# Designing a minibinder for AriR

The target is the two-component-system connector protein AriR from Pantoea.

Target sequence: MKNNTNDISDEILGLIGRVVTGLLTADNVVTPDRITRALHRLSESTFDSTIRLHCQEIIEQLMKKMH

Starting binder sequence: SSAAIGLALLLIMLAIKISEAKQNGDEEAMDEVEELSEEIDEEIEEVEDELSEETIEKVKEFKSEFMEMFNEYKEAREAAAQ

Co-folded model of the target and the binder:
Amino acid sequence: MKNNTNDISDEILGLIGRVVTGLLTADNVVTPDRITRALHRLSESTFDSTIRLHCQEIIEQLMKKMH
Amino acid sequence: SSAAIGLALLLIMLAIKISEAKQNGDEEAMDEVEELSEEIDEEIEEVEDELSEETIEKVKEFKSEFMEMFNEYKEAREAAAQ
């Protein structure tokens, strides 16, 4: 049976969804800066180097969109 | 994995746009929320063969949750305008 390496990406999507939903539910302003800070904190708190790499990749792409 | 990053980015952008619409009552931002929702649906169809069913379902669930919050805001705003 083929295991997809996207399992780690699936975990990142879950964490992102929870963070973003939390911000929206708390009626907080959701900004690229707050998302970037949340992703950065996640990347520093995880022991999984692949999750860390994906967080950094999303942060990079998000920062490009802000320009 | 590249497709998953793209979908994550679109979901983040959707949440940002919903927040902008809720803060400003900006009609342009509300139109952009609807357009981005459609863009996410289109991207899902383009990449679903590259991702697991679990990943696709998770993206759909988050998008649905975000749009539910947006629609609740829209209904409240429309009620206030009457």

Nothing here rests on measurement; every structure and outcome is a prediction.

1. How does the replacement L9E affect the binder's affinity for the target? Predicted affinity decreases. L9, in the binder's first helix, lies against the target's Q61, L62 and K65, whereas the glutamate variant cannot be placed on the target with confidence. A charged group probably suits this spot less well than a nonpolar one, despite the nearby lysine. The starting design remains the incumbent, the best so far.

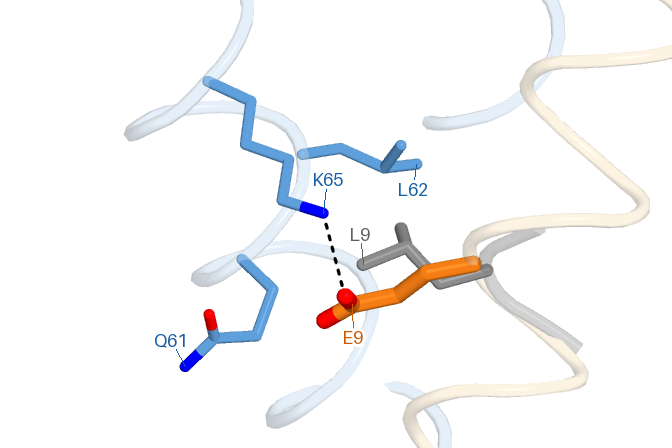
L9E beside target Q61, L62 and K65, with the old side chain in gray, the new one in orange and target residues in blue. Dashes in these pictures mark polar contacts in a single prediction; the description keeps to bonds found in a majority of the models.

2. What is M69Q likely to do to binding? Likely nothing. Methionine at this position in the binder's third helix rests on target L24, and so does glutamine. Their similar reach may be enough to preserve the contact. The incumbent stays.

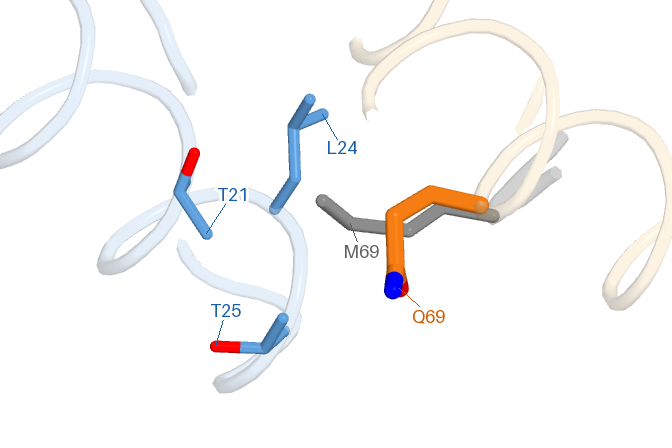
M69Q beside target T21, L24 and T25.

3. With M13L and S19F, would the binder hold the target more firmly? No, far less firmly, by prediction. In the incumbent's first helix, M13 touches target K65, while S19 sits against target V30 and hydrogen-bonds to its backbone. The variant has no reliable pose. Phenylalanine cannot make that bond and needs much more room, but M13L could also be responsible. Both are dropped.

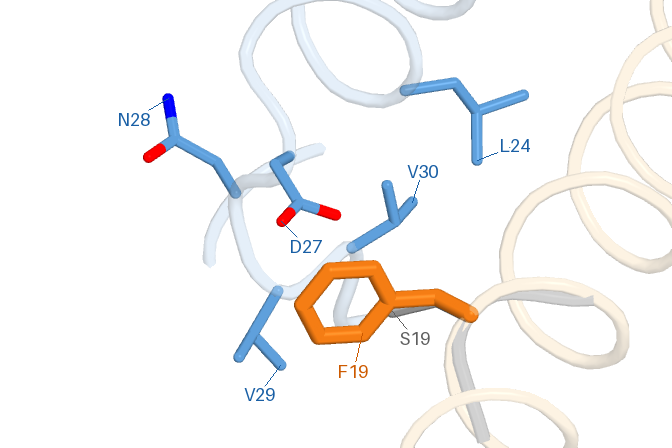
S19F near target D27, N28, V29 and V30, with the variant laid onto the earlier design's pose.

4. Would F66W make the binder better? Probably yes, and by a wide margin. F66, in the third helix, covers target V20 and L24. Tryptophan keeps both contacts, extends to target G17 and hydrogen-bonds to target T21, although binder I16 loses touch with target T31. The larger ring and its NH group seem well matched to a nonpolar surface with a hydroxyl at its edge. This variant becomes the incumbent.

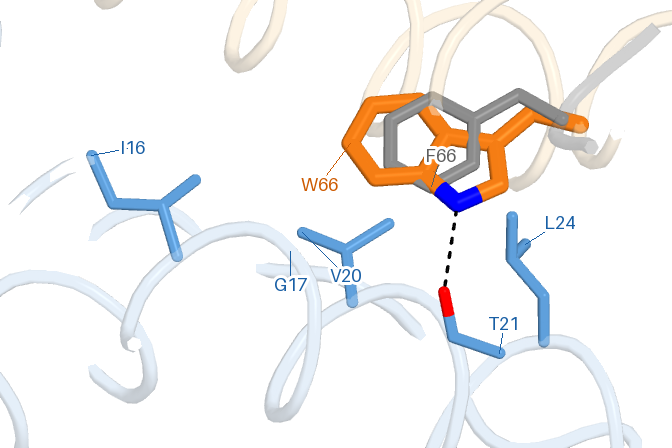
F66W beside target G17, V20, T21 and L24.

5. Do S1E and V59L make the association less stable? Yes, it is predicted to become less stable. The binder's first residue only grazes the target, at S9 and H54 before and Q61 after. In the third helix, V59 sits against target L13, which leucine merely brushes. That poorer fit may explain the loss, though the replacements are not tested separately. Neither is kept.

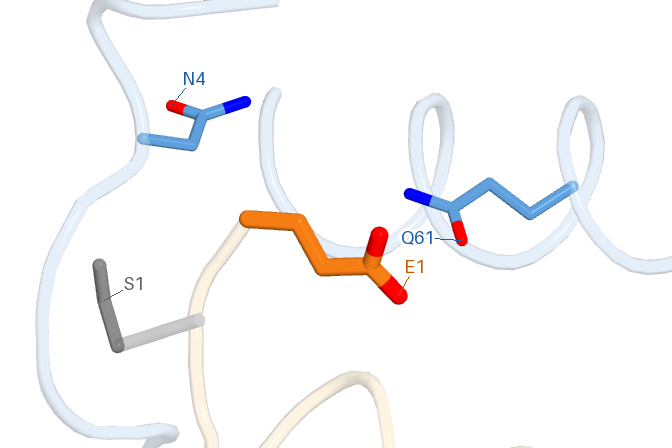
S1E with target N4 and Q61, the old binder laid onto the new pose.

6. How do L9F and L11F affect affinity? Computed affinity falls sharply. At binder position 9, the contacts move from target Q61 and L62 to L62, K65 and M66. Position 11 loses its faint contact with target L13. Binder I16 gains target T31 and I35, but binder I5 leaves target H54 and E57, and binder M13 leaves target K65. Together the two rings may be too bulky for the first helix to seat as before. The incumbent stands.

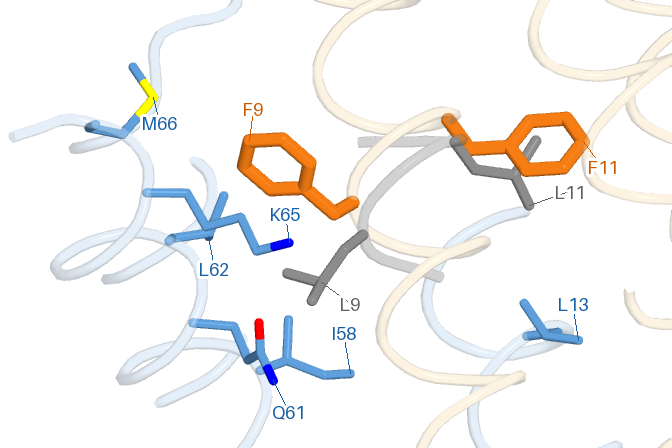
L9F and L11F with target L13, I58, Q61, L62, K65 and M66.

7. What are A8T and K22R likely to do to binding? Likely enhance it. In the first helix, A8 only skims target L13, I16 and I58, whereas threonine settles against target I8. Arginine keeps lysine's salt bridge with target D27, and also lies against target L24 and hydrogen-bonds to its backbone, as its broad charged tip allows. Elsewhere, binder A4 gains target D7 and I8, and a hydrogen bond from the binder's S52 backbone to target D7 replaces one from its E50 backbone to target N6. Either replacement could account for the gain, and both enter the incumbent.

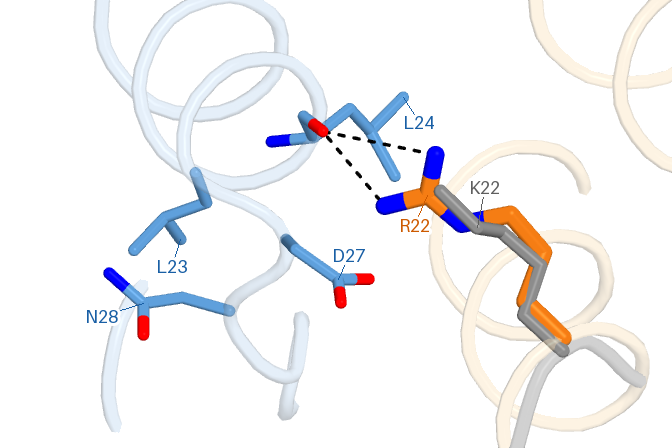
K22R beside target L23, L24, D27 and N28.

8. Would V59I and E65R give the binder a firmer hold? No, the predicted hold is about the same. Isoleucine, branched near the backbone like valine, preserves the contact with target L13. Binder position 65 hardly reaches target T21 with either residue, which may be why reversing its charge goes unnoticed. The incumbent is unchanged.

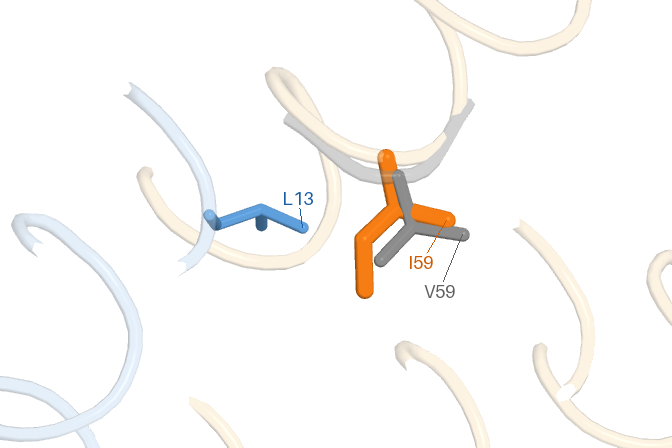
V59I beside target L13.

9. Would I5V with E65R make the binder better? Probably not; it looks unchanged. I5, early in the first helix, touches target H54, E57 and I58. The shorter valine keeps only H54, but binder T8 picks up target I58, perhaps compensating. Arginine again just grazes target T21. Neither replacement is adopted.

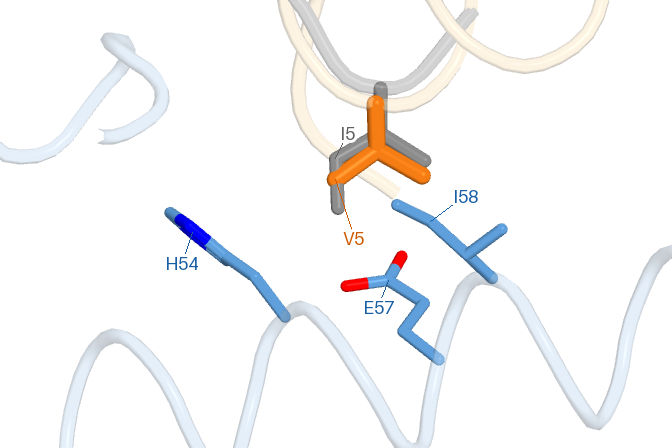
I5V beside target H54, E57 and I58.

10. Do I12K and F62L destabilize the association? Yes, the modelled association is much less stable. Binder I12 nestles among target I16, I35 and L62, while lysine makes only glancing contact with target I35, L62 and K65. Leucine at binder position 62 still meets target L13 and G17. The pose shifts: binder A4 leaves target D7 and I8, and binder I5 leaves target H54, while new contacts form, including a hydrogen bond from binder T55 to target D10. Lysine may fit this pocket poorly, but losing the aromatic ring could matter too. Both are discarded.

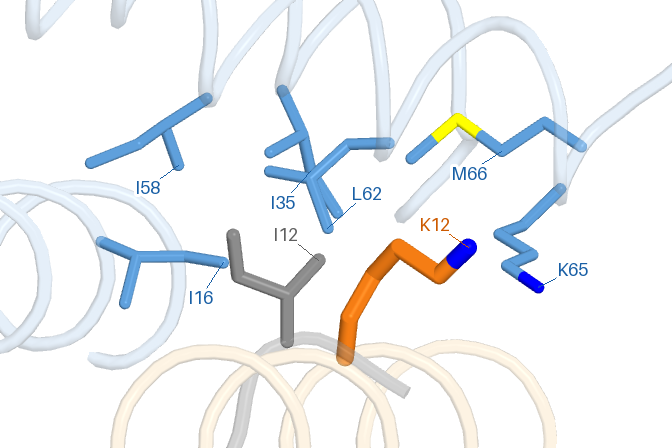
I12K among target I16, I35, L62 and K65.

11. What effect does I12E have on affinity? None is discernible in the prediction. Glutamate touches the same target residues as isoleucine: I16, I35 and L62. Its carbon stem may supply that packing, though the contacts do not explain why a charge is tolerated in such nonpolar surroundings. Charge alone is therefore a doubtful explanation for the previous result. The incumbent keeps I12.

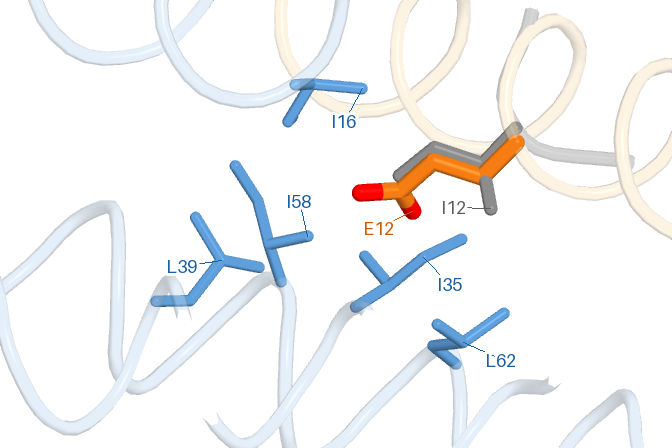
I12E among target I16, I35, L39, I58 and L62.

12. What are L9Q and M69A likely to do to binding? Likely diminish it. Glutamine at binder position 9 retains target Q61 but loses L62, and alanine at 69 no longer holds contact with target L24. Each gives up packing against a target leucine, so either could contribute. The incumbent stays.

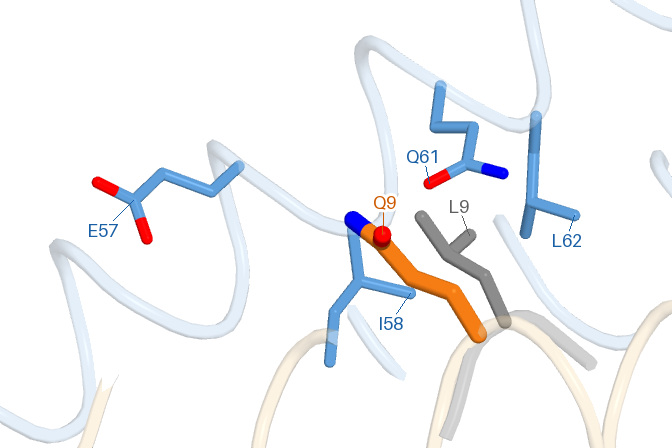
L9Q beside target E57, I58, Q61 and L62.

13. With V47N and F62H, would the binder hold on more firmly? Yes, it is expected to. Position 47, in the binder's second helix, has no lasting target contact with either residue. In the third helix, F62 lies on target L13 and G17; histidine stays on G17 and hydrogen-bonds to the L13 backbone. Glycine has no side chain, which plausibly lets a polar ring approach the backbone here. The contacts point to F62H, but an indirect effect of V47N is not excluded. Both join the incumbent.

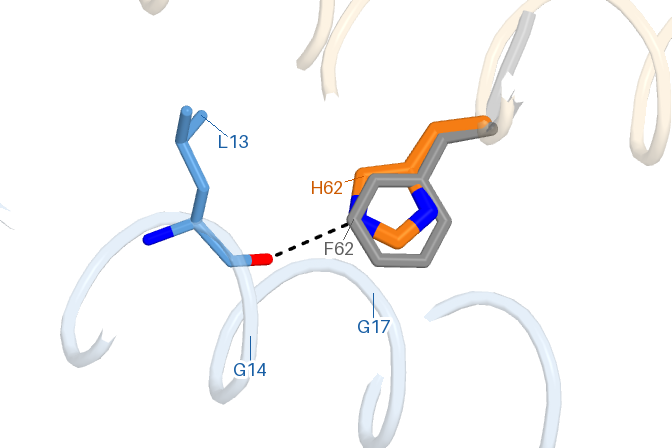
F62H beside target L13, G14 and G17.

14. Would I16P and E54Q make the binder better? Probably not; it looks far worse. Binder I16 touches target V30, P32 and M66, whereas proline meets T31, P32 and I35. Glutamine at binder position 54 removes a like-charge pairing with target D10 and rests against it, which ought to help. However, proline tends to distort helices, and contacts along the first helix rearrange: binder I5 loses target H54 and binder A15 loses target V20. Binder S52 also loses a hydrogen bond to target D7. Proline is the likelier cause, though it is not tested alone. Neither is kept.

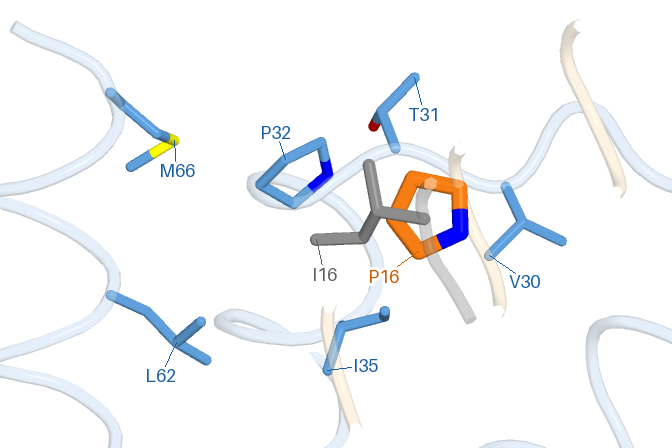
I16P among target V30, T31, P32, I35 and M66.

15. Do I5V and L9V make the association less stable? No, predicted stability is about the same. Valine at binder position 5 keeps target H54, E57 and I58 this time. At position 9 it keeps target I58 and Q61 and trades L62 for K65, while binder T8 loses target I8. Smaller nonpolar side chains appear adequate at both sites. The incumbent stands.

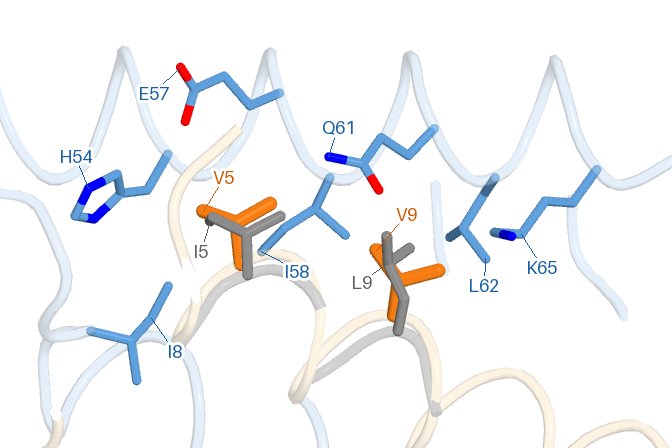
I5V and L9V beside target H54, E57, I58, Q61, L62 and K65.

16. How do L9V and D26S affect affinity? Computed affinity is essentially unchanged. Binder position 9 goes from touching target I58, Q61 and L62 to touching I58 and K65, so contact with L62 seems dispensable for valine. Position 26, in a binder loop, does not engage the target as aspartate or serine. Neither replacement is carried forward.

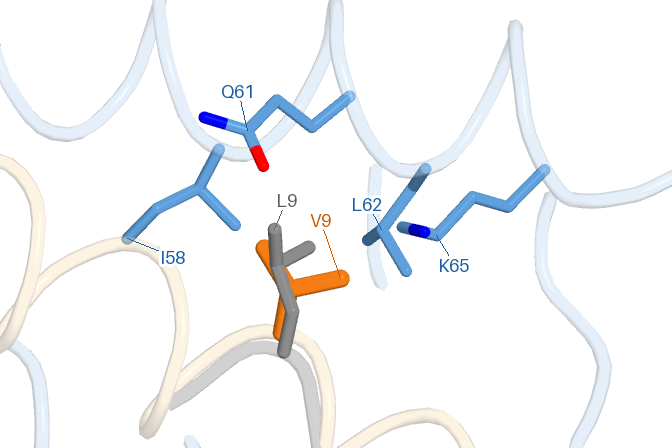
L9V beside target I58, Q61, L62 and K65.

17. What is L9V with E65R likely to do to binding? Likely nothing. Valine again keeps target I58 and Q61 and exchanges L62 for K65, apparently covering enough of the same helix. Binder position 65 remains at the fringe of target T21. The incumbent is retained.

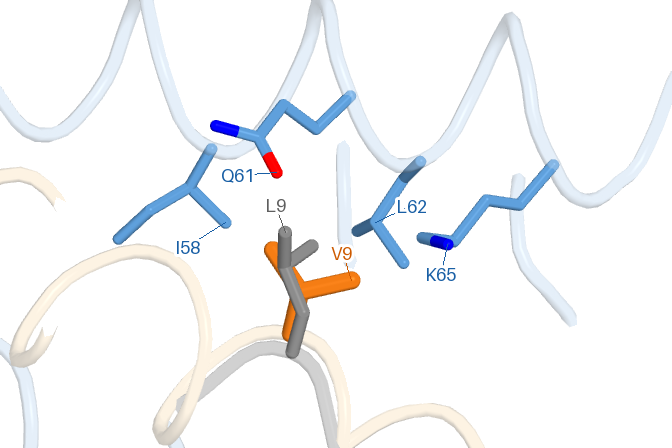
L9V with target I58, Q61, L62 and K65.

The best design overall is variant 13, which carries A8T, K22R, V47N, F62H and F66W. It is predicted to bind far better than the starting design, and its interface is modelled with confidence.

Final binder sequence: SSAAIGLTLLLIMLAIKISEARQNGDEEAMDEVEELSEEIDEEIEENEDELSEETIEKVKEHKSEWMEMFNEYKEAREAAAQ

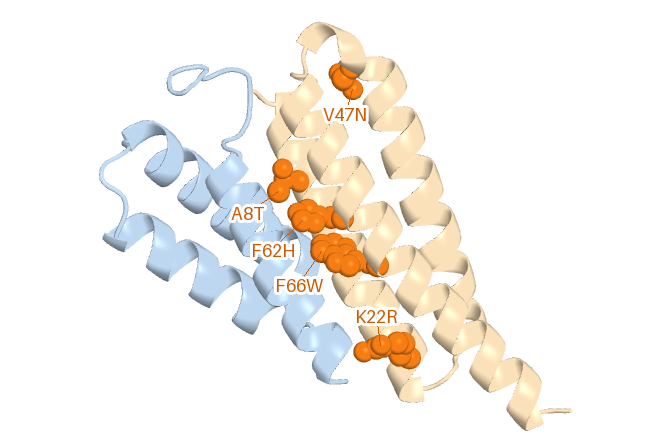
The final complex, with the target in pale blue, the binder in pale orange and side chains that differ from the start as orange spheres.

What does AriR want from a binder? The predictions favor rings that both pack and hydrogen-bond along the target helix from L13 to L24. Tryptophan at binder position 66, covering target V20 and L24 and bonding to T21, is the only gain traced to a single replacement. Histidine at 62 is favored too, though it arrives with V47N. Valine or isoleucine at binder position 59 suits target L13, and methionine or glutamine at 69 reaches target L24.

On the binder's first helix, the predictions favor moderately sized nonpolar residues facing target H54 to K65: isoleucine or valine at 5, and leucine or valine at 9. Binder I12 and I16 extend the packing toward target I35 and P32, although position 12 also accepts glutamate. Threonine at binder position 8 and arginine at 22 are favored as a pair, the first resting on target I8 and I58 and the second engaging target L24 and D27. Other polar links run from binder S19 to the target V30 backbone, from binder S52 and T55 to target D7, and from binder K58 to target D10.

The predictions argue most directly against glutamate at binder position 9. With less certainty, because each comes paired with another replacement, they also discourage phenylalanine at 9, 11 or 19, glutamine at 9, lysine at 12, proline at 16, leucine at 59 or 62, and alanine at 69.